# Side-chain swaps in a minibinder against an ACT domain-containing protein from Bacillaceae

Target sequence: MIEGKEKFYLVKSSVLPEAMLKTIKAKKLLEEGKTKTIHQAVRQVGLSRSAFYKYKNAVFPFQSLVKDEIVTLFIHLDDHLGTLSHLLGIVSKHGCNVLTVHQTIPIQGTANVTLSLEMTHLNTTIEMMLKELGEIEFVKRVELLSSEA

Starting minibinder: MKLKIIINIPKDKKEGDIDKLIAALKKLGDKDKPFKPKVKYFKEYIDDDDDDTYVIDIDSEVTFEDLDDILYAIFKYYKENGVKELSITFFLRF

In silico complex, binder last:
Amino acid sequence: MIEGKEKFYLVKSSVLPEAMLKTIKAKKLLEEGKTKTIHQAVRQVGLSRSAFYKYKNAVFPFQSLVKDEIVTLFIHLDDHLGTLSHLLGIVSKHGCNVLTVHQTIPIQGTANVTLSLEMTHLNTTIEMMLKELGEIEFVKRVELLSSEA
Amino acid sequence: MKLKIIINIPKDKKEGDIDKLIAALKKLGDKDKPFKPKVKYFKEYIDDDDDDTYVIDIDSEVTFEDLDDILYAIFKYYKENGVKELSITFFLRF
Repeated sequence: MIEGKEKFYLVKSSVLPEAMLKTIKAKKLLEEGKTKTIHQAVRQVGLSRSAFYKYKNAVFPFQSLVKDEIVTLFIHLDDHLGTLSHLLGIVSKHGCNVLTVHQTIPIQGTANVTLSLEMTHLNTTIEMMLKELGEIEFVKRVELLSSEA
Repeated sequence: MKLKIIINIPKDKKEGDIDKLIAALKKLGDKDKPFKPKVKYFKEYIDDDDDDTYVIDIDSEVTFEDLDDILYAIFKYYKENGVKELSITFFLRF
């Protein structure tokens, strides 16, 4: 019966059967245009066409299912005009796109800012960006949170 | 970049004040290209306290400095009106 609900699980690539890994590689060849047909793609990775069709809609690269190039920063700062624009400028300088900025009303001169960043075009390292953010005069703490769970 | 602002406000406060906030935001824009905020009002269905959520679209391009000024103006306005708890989310599109 086809009414059953399909479930997906996250699994490390190191424990996947080779046929599943080859299916992902063949899909990548097709997506990048390095091969033009399924026949060429599966032959190049050493996979049967039947195995390809068996797995093509069953296994996916993790990045294709989840936007793991999006990260969240938690920033604790003193409420001083100009600090937000400064930290946003630094994030942009490192090549990130700021998607959202969330802030609660400041209490006793301090505030918490949460940024959602798109990291696709990061042109340095995240460690260097976090260091520079933490060096801003009115920034007290910068934390990198997991992009998603 | 284009900006959408979401403000969550307790329901028992100053229903007419959103018009005053919009007027204040209009003064922040470039004198030649003032901000053109549009206000949408809706309630959050998960919050039983009937908190009001305002969505403000800004038609003009904004800079990071504009975001700082907007945020400061919103918080200053509500602090002067006795609001001690609210949150603001900026959604940015480039």

All structures and outcomes came from computational prediction, and none was confirmed by experiment.

## p.Leu71Lys + p.Lys79Arg

Predicted binding was stronger, and this variant became the reference. On the binder's second helix, Leu71 had rested against target Gln103. Lysine kept that contact, added a hydrogen bond to it, packed against target Leu84 and formed a salt bridge with target Asp79. Its long chain and charged tip plausibly suited this partly greasy, partly polar site. Binder residue 79 traded packing on target Ile105 for a hydrogen bond to the Pro106 backbone, so either swap could have contributed.

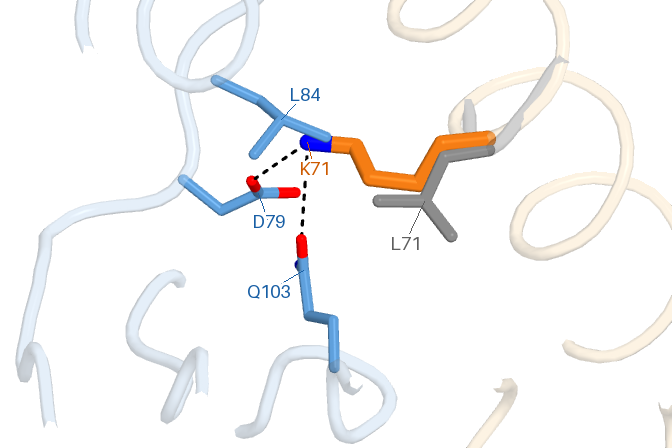
The p.Leu71Lys swap beside target Asp79, Leu84 and Gln103, with the old side chain gray, the new one orange and target residues blue. In every panel, a dashed line is a polar contact in that particular model; only those that persist from model to model count as bonds in the text.

## p.Tyr78Leu + p.Ile88Phe + p.Leu92Tyr

This variant was heavily disfavored by the calculation and was discarded. Binder Ile88 and Leu92, on the fourth strand, had paired backbones with target Gln103 and Leu99, while helical Tyr78 had no persistent target contact. Bulkier rings may have disturbed the strand pairing, but the complex could not be modelled reliably enough to tell.

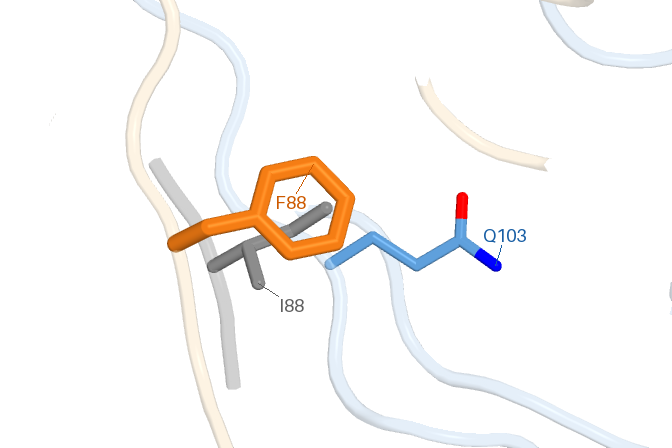
The p.Ile88Phe swap with target Gln103.

## p.Lys13Gln + p.Lys27Glu + p.Asp69Glu

The variant outperformed the reference in silico and replaced it. Binder positions 13, in a loop, and 27, in the first helix, made no lasting target contact, and residue 69 only grazed target Leu81 before and after. Nearby, binder Glu65 began packing against target Ser85. Glutamate generally suits a helix better than aspartate, which may have helped, although the contacts explained little.

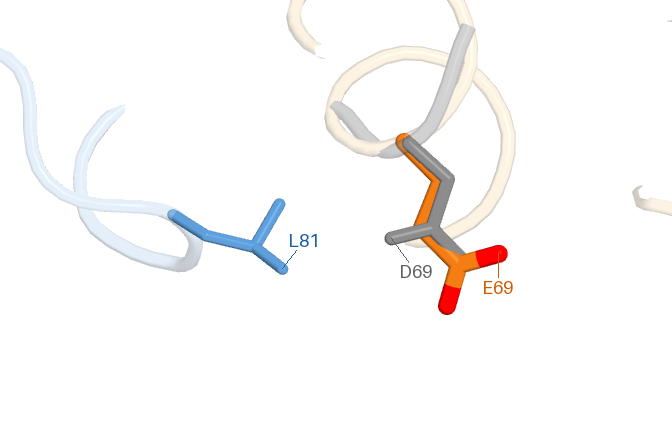
The p.Asp69Glu swap with target Leu81.

## p.Glu69Arg + p.Phe75Asp + p.Phe90Leu

Predicted binding was much weaker, so the reference stood. Binder Phe75 had lain across target Gln103, Thr104, Ile105 and Pro106. Aspartate gave up that packing for a hydrogen bond to Gln103 and brought a negative charge close to target Asp79. Lost burial and repulsion were the likeliest costs, since binder Leu90 retained the contacts with target Val101 and Arg69 still only brushed target Leu81.

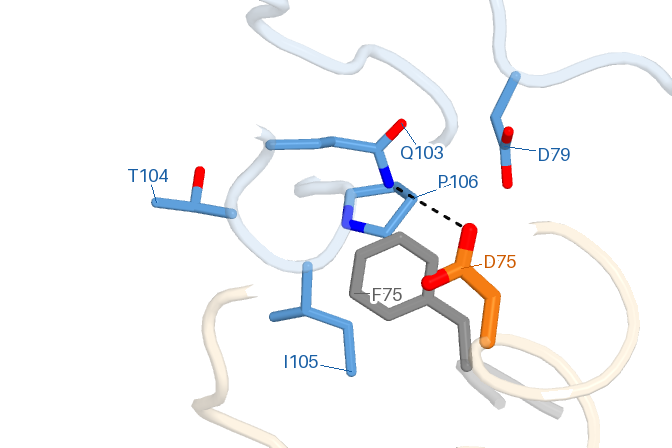
The p.Phe75Asp swap with target Asp79 and Gln103 to Pro106.

## p.Glu15Gly + p.Leu86Ala

The calculation found little difference, and neither swap was kept. Both lay in binder loops, with position 15 making no stable target contact. Ala86 lost leucine's packing against target Ile105 but preserved the backbone hydrogen bond, suggesting that the main chain mattered more here than the side chain.

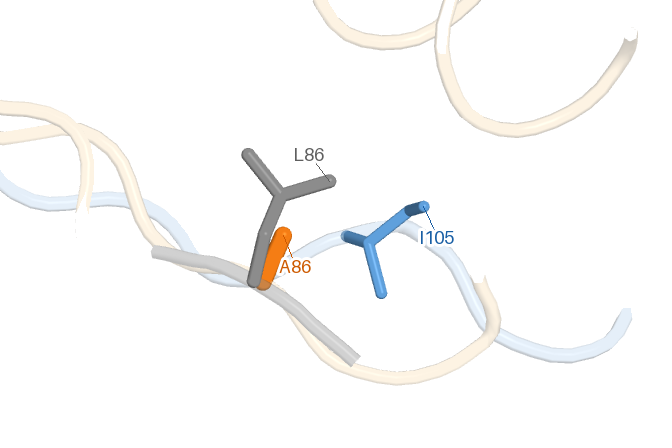
The p.Leu86Ala swap with target Ile105.

## p.Lys31Ser + p.Asp68Glu

This pair was level with the reference by the score and was not adopted. Binder Asp68 had hydrogen-bonded to target Ser85 and the backbone of Gly82, Leu84 and Ser85, at the start of a target helix, where exposed amides welcome a carboxylate. Glutamate kept these bonds and also reached the Thr83 backbone, so either acid appeared to serve. Binder Tyr72 gained bonds to target Asp79, while Leu67 lost contact with target Leu84. Loop position 31 stayed uninvolved.

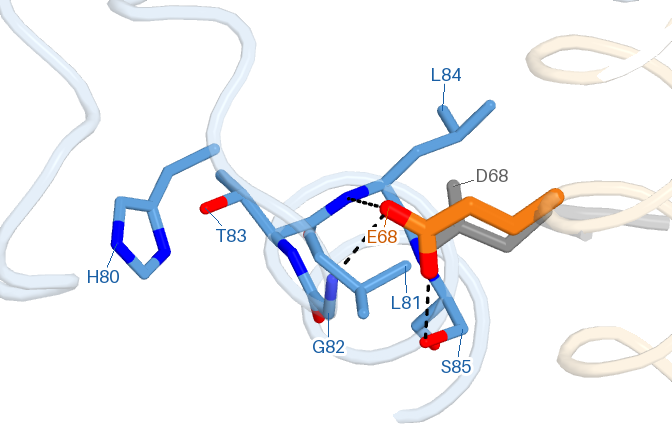
The p.Asp68Glu swap with target His80 to Ser85.

## p.Phe90Gln + p.Phe91Asn

The variant was predicted to bind more weakly and was set aside. On the binder strand, Gln90 held the backbone pairing with target Val101 but lost the ring's packing against it, whereas Asn91 still contacted target Thr100. Binder Leu67 also came away from target Leu84 and Leu88. Polar amides probably covered this hydrophobic surface less well.

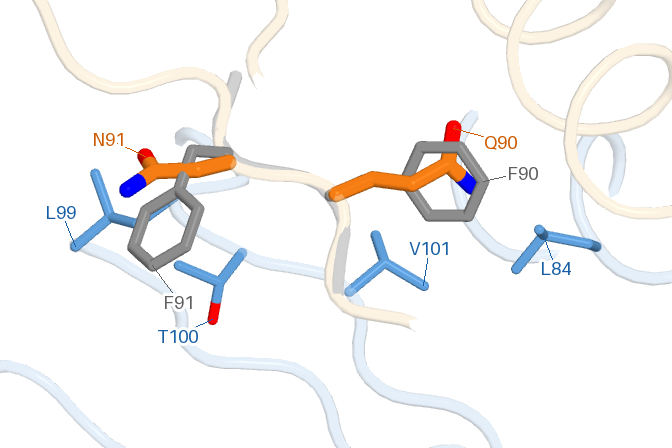
The p.Phe90Gln + p.Phe91Asn swaps with target Leu84, Leu99, Thr100 and Val101.

## p.Phe75Thr + p.Leu92Asp

These swaps underperformed badly in silico and were dropped. Of the target stretch that binder Phe75 had covered, the small threonine reached only Pro106. Binder Asp92 lost both the packing on target Val98 and the backbone pairing with Leu99, which it now scarcely met. Hydrophobic contact thus shrank at both ends of the target strand, and either loss could have been costly.

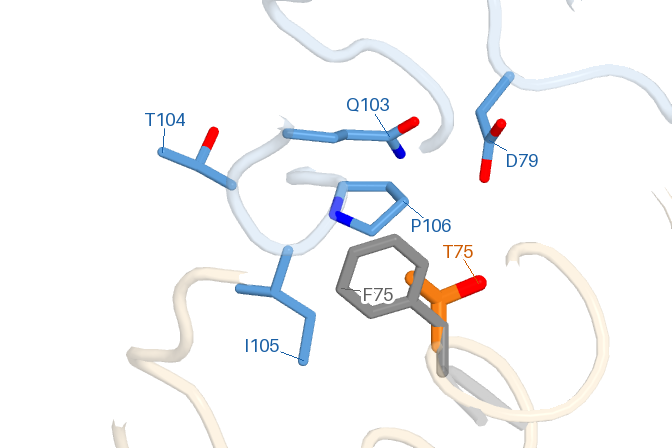
The p.Phe75Thr swap with target Asp79 and Gln103 to Pro106.

## p.Asp48Glu + p.Lys84Thr + p.Phe94Asn

Predicted binding was essentially unchanged, and the reference was retained. Binder loop positions 48 and 94 had no sustained target contact, and residue 84 merely skimmed target Ile105 as either lysine or threonine. These peripheral side chains apparently contributed little.

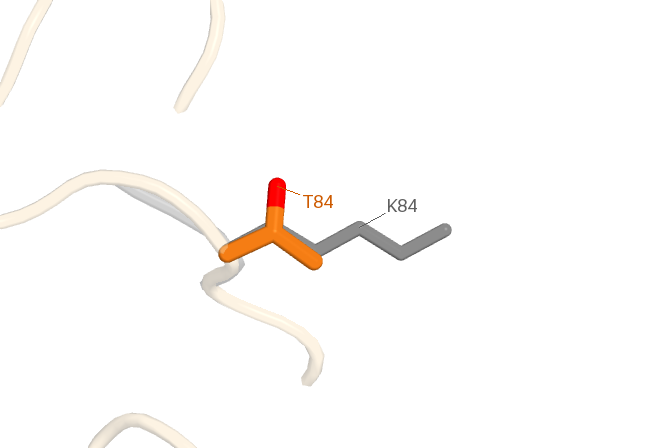
The p.Lys84Thr swap, with no target residue near enough to be drawn.

## p.Leu67Ile + p.Lys71Glu + p.Glu85Phe

The variant was far inferior by the score and was rejected. Binder Glu71 still hydrogen-bonded to target Gln103, but the charge reversal removed the salt bridge with target Asp79. One helical turn away, the β-branched Ile67 hardly reached target Leu84 and Leu88, against which leucine had packed. Binder Phe85 gained a loop contact with target Thr104, seemingly too little to compensate.

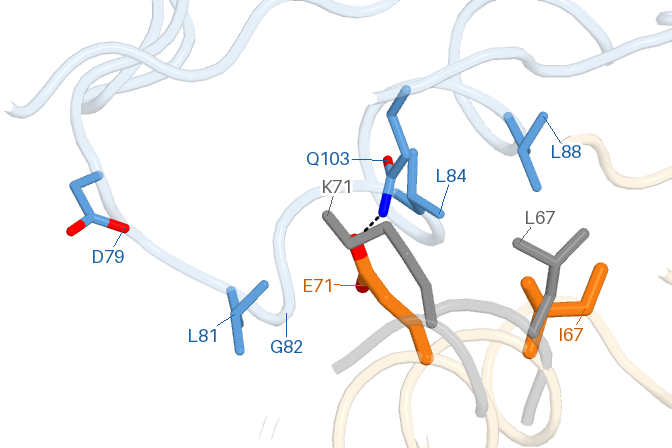
The p.Leu67Ile + p.Lys71Glu swaps with target Asp79, Leu81, Gly82, Leu84, Leu88 and Gln103.

## p.Phe64Met + p.Lys71Glu + p.Arg79Ala

Much weaker predicted binding left the reference in place. Binder Glu71 again lacked the salt bridge with target Asp79. Binder Phe64 had covered Ser85, Leu88, Gly89 and Ser92 on the target helix, whereas methionine reached only Ser85 and Leu88. Ala79 gave up what had become only a marginal contact with target Ile105 and Pro106. The recurrence pointed toward the charge at 71, without isolating it.

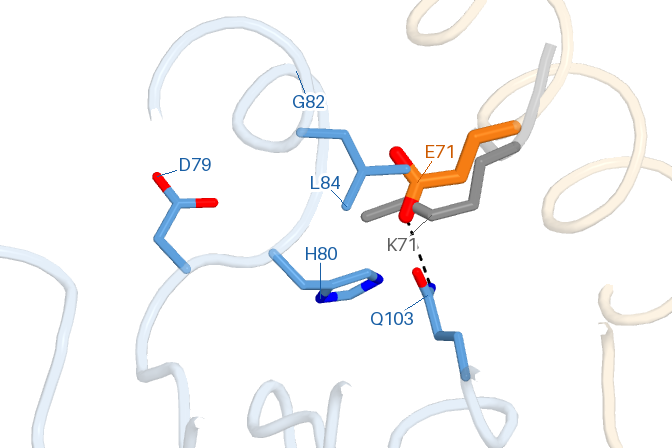
The p.Lys71Glu swap with target Asp79, His80, Gly82, Leu84 and Gln103.

## p.Gly16Val + p.Asp47Asn + p.Ala73Leu

This variant performed on a par with the reference in silico and was not carried forward. Binder loop positions 16 and 47 and helix position 73 formed no consistent target contact before or after, which probably explained their tolerance.

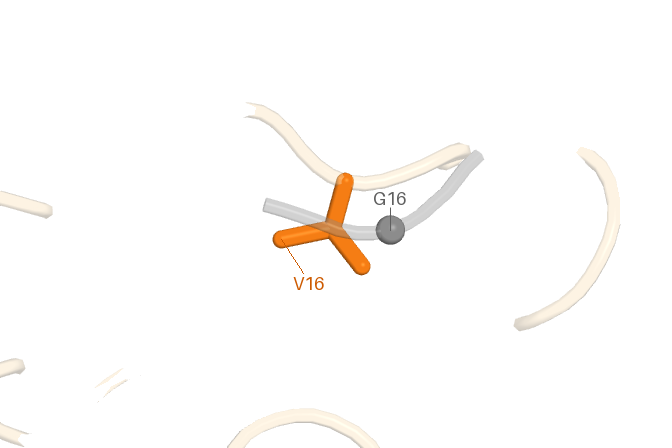
The p.Gly16Val swap, with no target residue within drawing range.

## p.Phe64Arg + p.Glu69Gln + p.Leu92Asn

The calculation disfavored this combination, and the reference remained. Binder Arg64 lay along the target helix but no longer contacted Ser92. Asn92 on the binder strand kept its backbone bond to target Leu99 while losing the packing on Val98, which binder Phe94 took up instead. Gln69 stayed at the fringe of target Leu81. Replacing hydrophobic side chains with polar ones was a plausible cause.

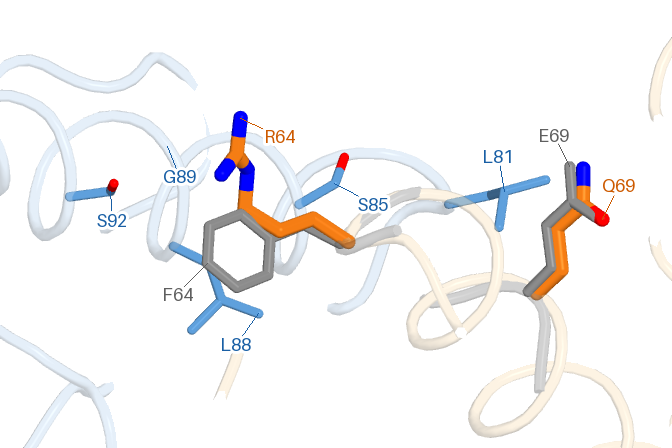
The p.Phe64Arg + p.Glu69Gln swaps with target Leu81, Ser85, Leu88, Gly89 and Ser92.

## p.Leu67Phe + p.Phe75Tyr + p.Arg79Tyr

The variant fell far below the reference by the score and was abandoned. All the swaps lay on the binder's second helix, where Leu67 had met target Leu84 and Leu88, and Phe75 had covered target Gln103 to Pro106. Crowding by larger rings was conceivable, but no dependable binding arrangement emerged from which to judge.

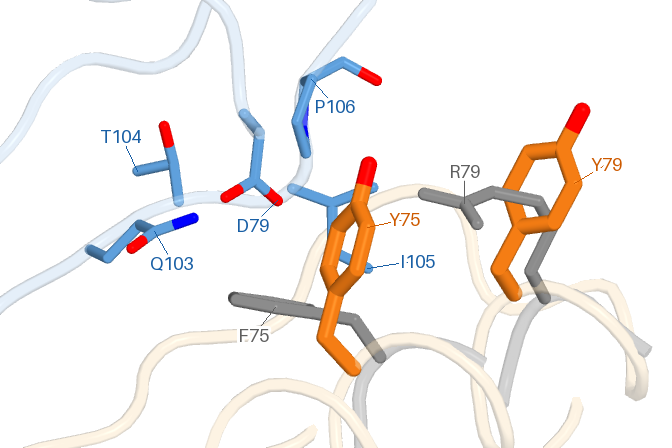
The p.Phe75Tyr + p.Arg79Tyr swaps with target Asp79 and Gln103 to Pro106.

## p.Phe64Tyr + p.Phe75Tyr + p.Leu92Gln

This variant was predicted to bind much more weakly and was not kept. Both binder tyrosines preserved the phenylalanines' packing, and Tyr75 even added hydrogen bonds to the backbone of target Gln103 and Thr104. Binder Gln92 remained paired with target Leu99 but lost Val98. That loss and the cost of burying hydroxyls may have contributed, though the contacts did not account for so large a drop.

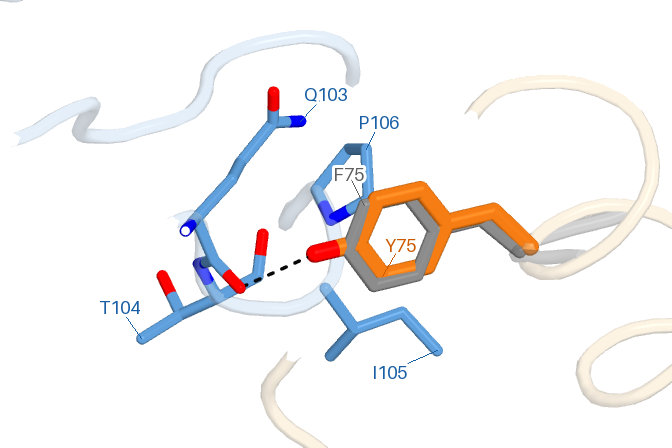
The p.Phe75Tyr swap with target Gln103 to Pro106, the old binder superposed on the new pose.

## p.Glu69Asp + p.Leu86Ala

The pair underperformed in silico, leaving the reference unchanged. Binder Ala86 again kept only its backbone bond to target Ile105. Asp69 brushed target Leu81 as glutamate had, but binder Glu65 and Leu67 lost their packing on the target helix. Because p.Leu86Ala had been tolerated earlier, suspicion fell on Asp69, perhaps acting through the stability of the binder helix.

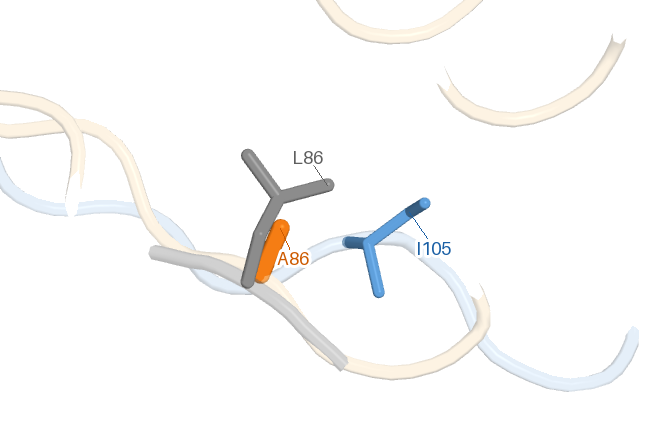
The p.Leu86Ala swap beside target Ile105.

## p.Tyr72Met + p.Lys84Val + p.Phe90Asp

Predicted binding weakened sharply, and the swaps were discarded. Binder Met72 maintained the packing on target Leu81, and Val84 remained marginal to target Ile105. Binder Asp90, however, lost both the packing and the backbone pairing with target Val101. A charged residue with poor strand propensity, placed against a hydrophobic partner, was the most likely cause.

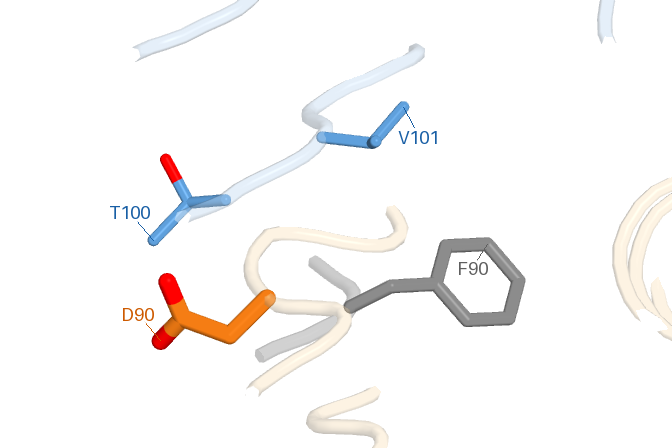
The p.Phe90Asp swap with target Thr100 and Val101.

## p.Phe64Tyr + p.Glu65Pro + p.Lys71Ile

This variant was inferior by the score and did not displace the reference. Binder Ile71 packed on target Leu84 but could bond with neither Asp79 nor Gln103, and a new salt bridge from binder Arg79 to target Asp79 apparently did not make up the deficit. Binder Tyr64 lost target Ser92, while Pro65 kept its contact with target Ser85 but may have strained the binder helix.

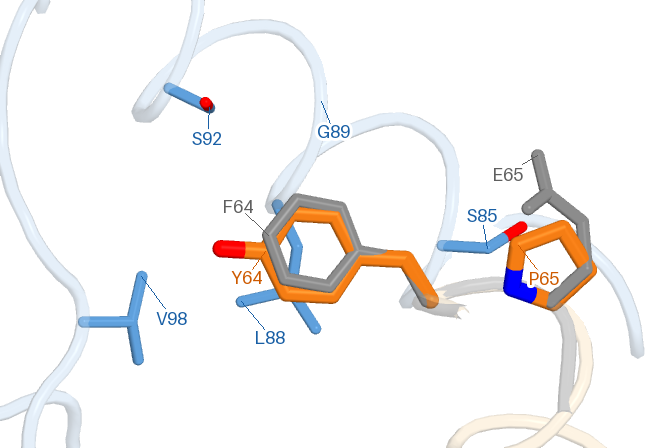
The p.Phe64Tyr + p.Glu65Pro swaps with target Ser85, Leu88, Gly89, Ser92 and Val98.

## The resulting design

The best design carried p.Lys13Gln + p.Lys27Glu + p.Asp69Glu + p.Leu71Lys + p.Lys79Arg. It far outperformed the starting minibinder in silico, and its interface was predicted with confidence.

Final sequence: MKLKIIINIPKDQKEGDIDKLIAALKELGDKDKPFKPKVKYFKEYIDDDDDDTYVIDIDSEVTFEDLDEIKYAIFKYYRENGVKELSITFFLRF

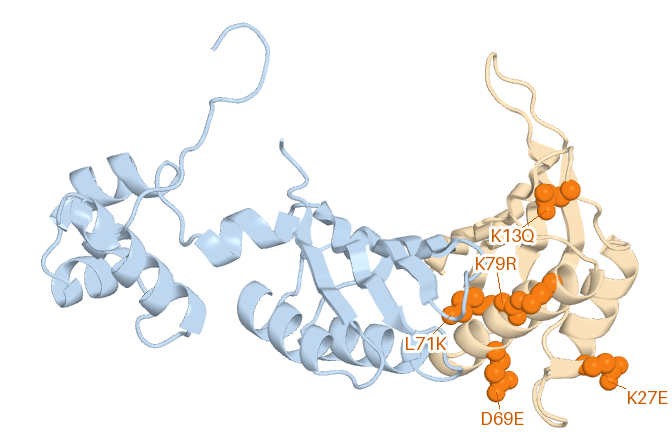
The final complex, with the target pale blue, the binder pale orange and side chains differing from the start as orange spheres.

## What the predictions favored for this target

The predictions favored a binder that paired a strand with the target's Leu99 to Ile105 segment and laid a helix alongside. On that strand, they preferred hydrophobic residues at binder positions 90 and 92, with phenylalanine against target Val101 and leucine against Val98. On the helix, they favored Phe64 and Leu67 against the target helix around Leu88, either acid at 68 to meet the backbone from target Gly82 to Ser85, Lys71 to engage target Asp79 and Gln103, and Phe75 over target Gln103 to Pro106. Glutamate appeared preferable to aspartate at 69, probably indirectly.

Disfavored variants carried acids at binder positions 71, 75, 90 or 92, polar replacements for the hydrophobic anchors, or larger rings at 67 and 88. Even tyrosine at 64 or 75 appeared only in disfavored variants. Swaps in peripheral loops generally mattered little. Since every variant combined several swaps, these preferences remained inferences about individual positions.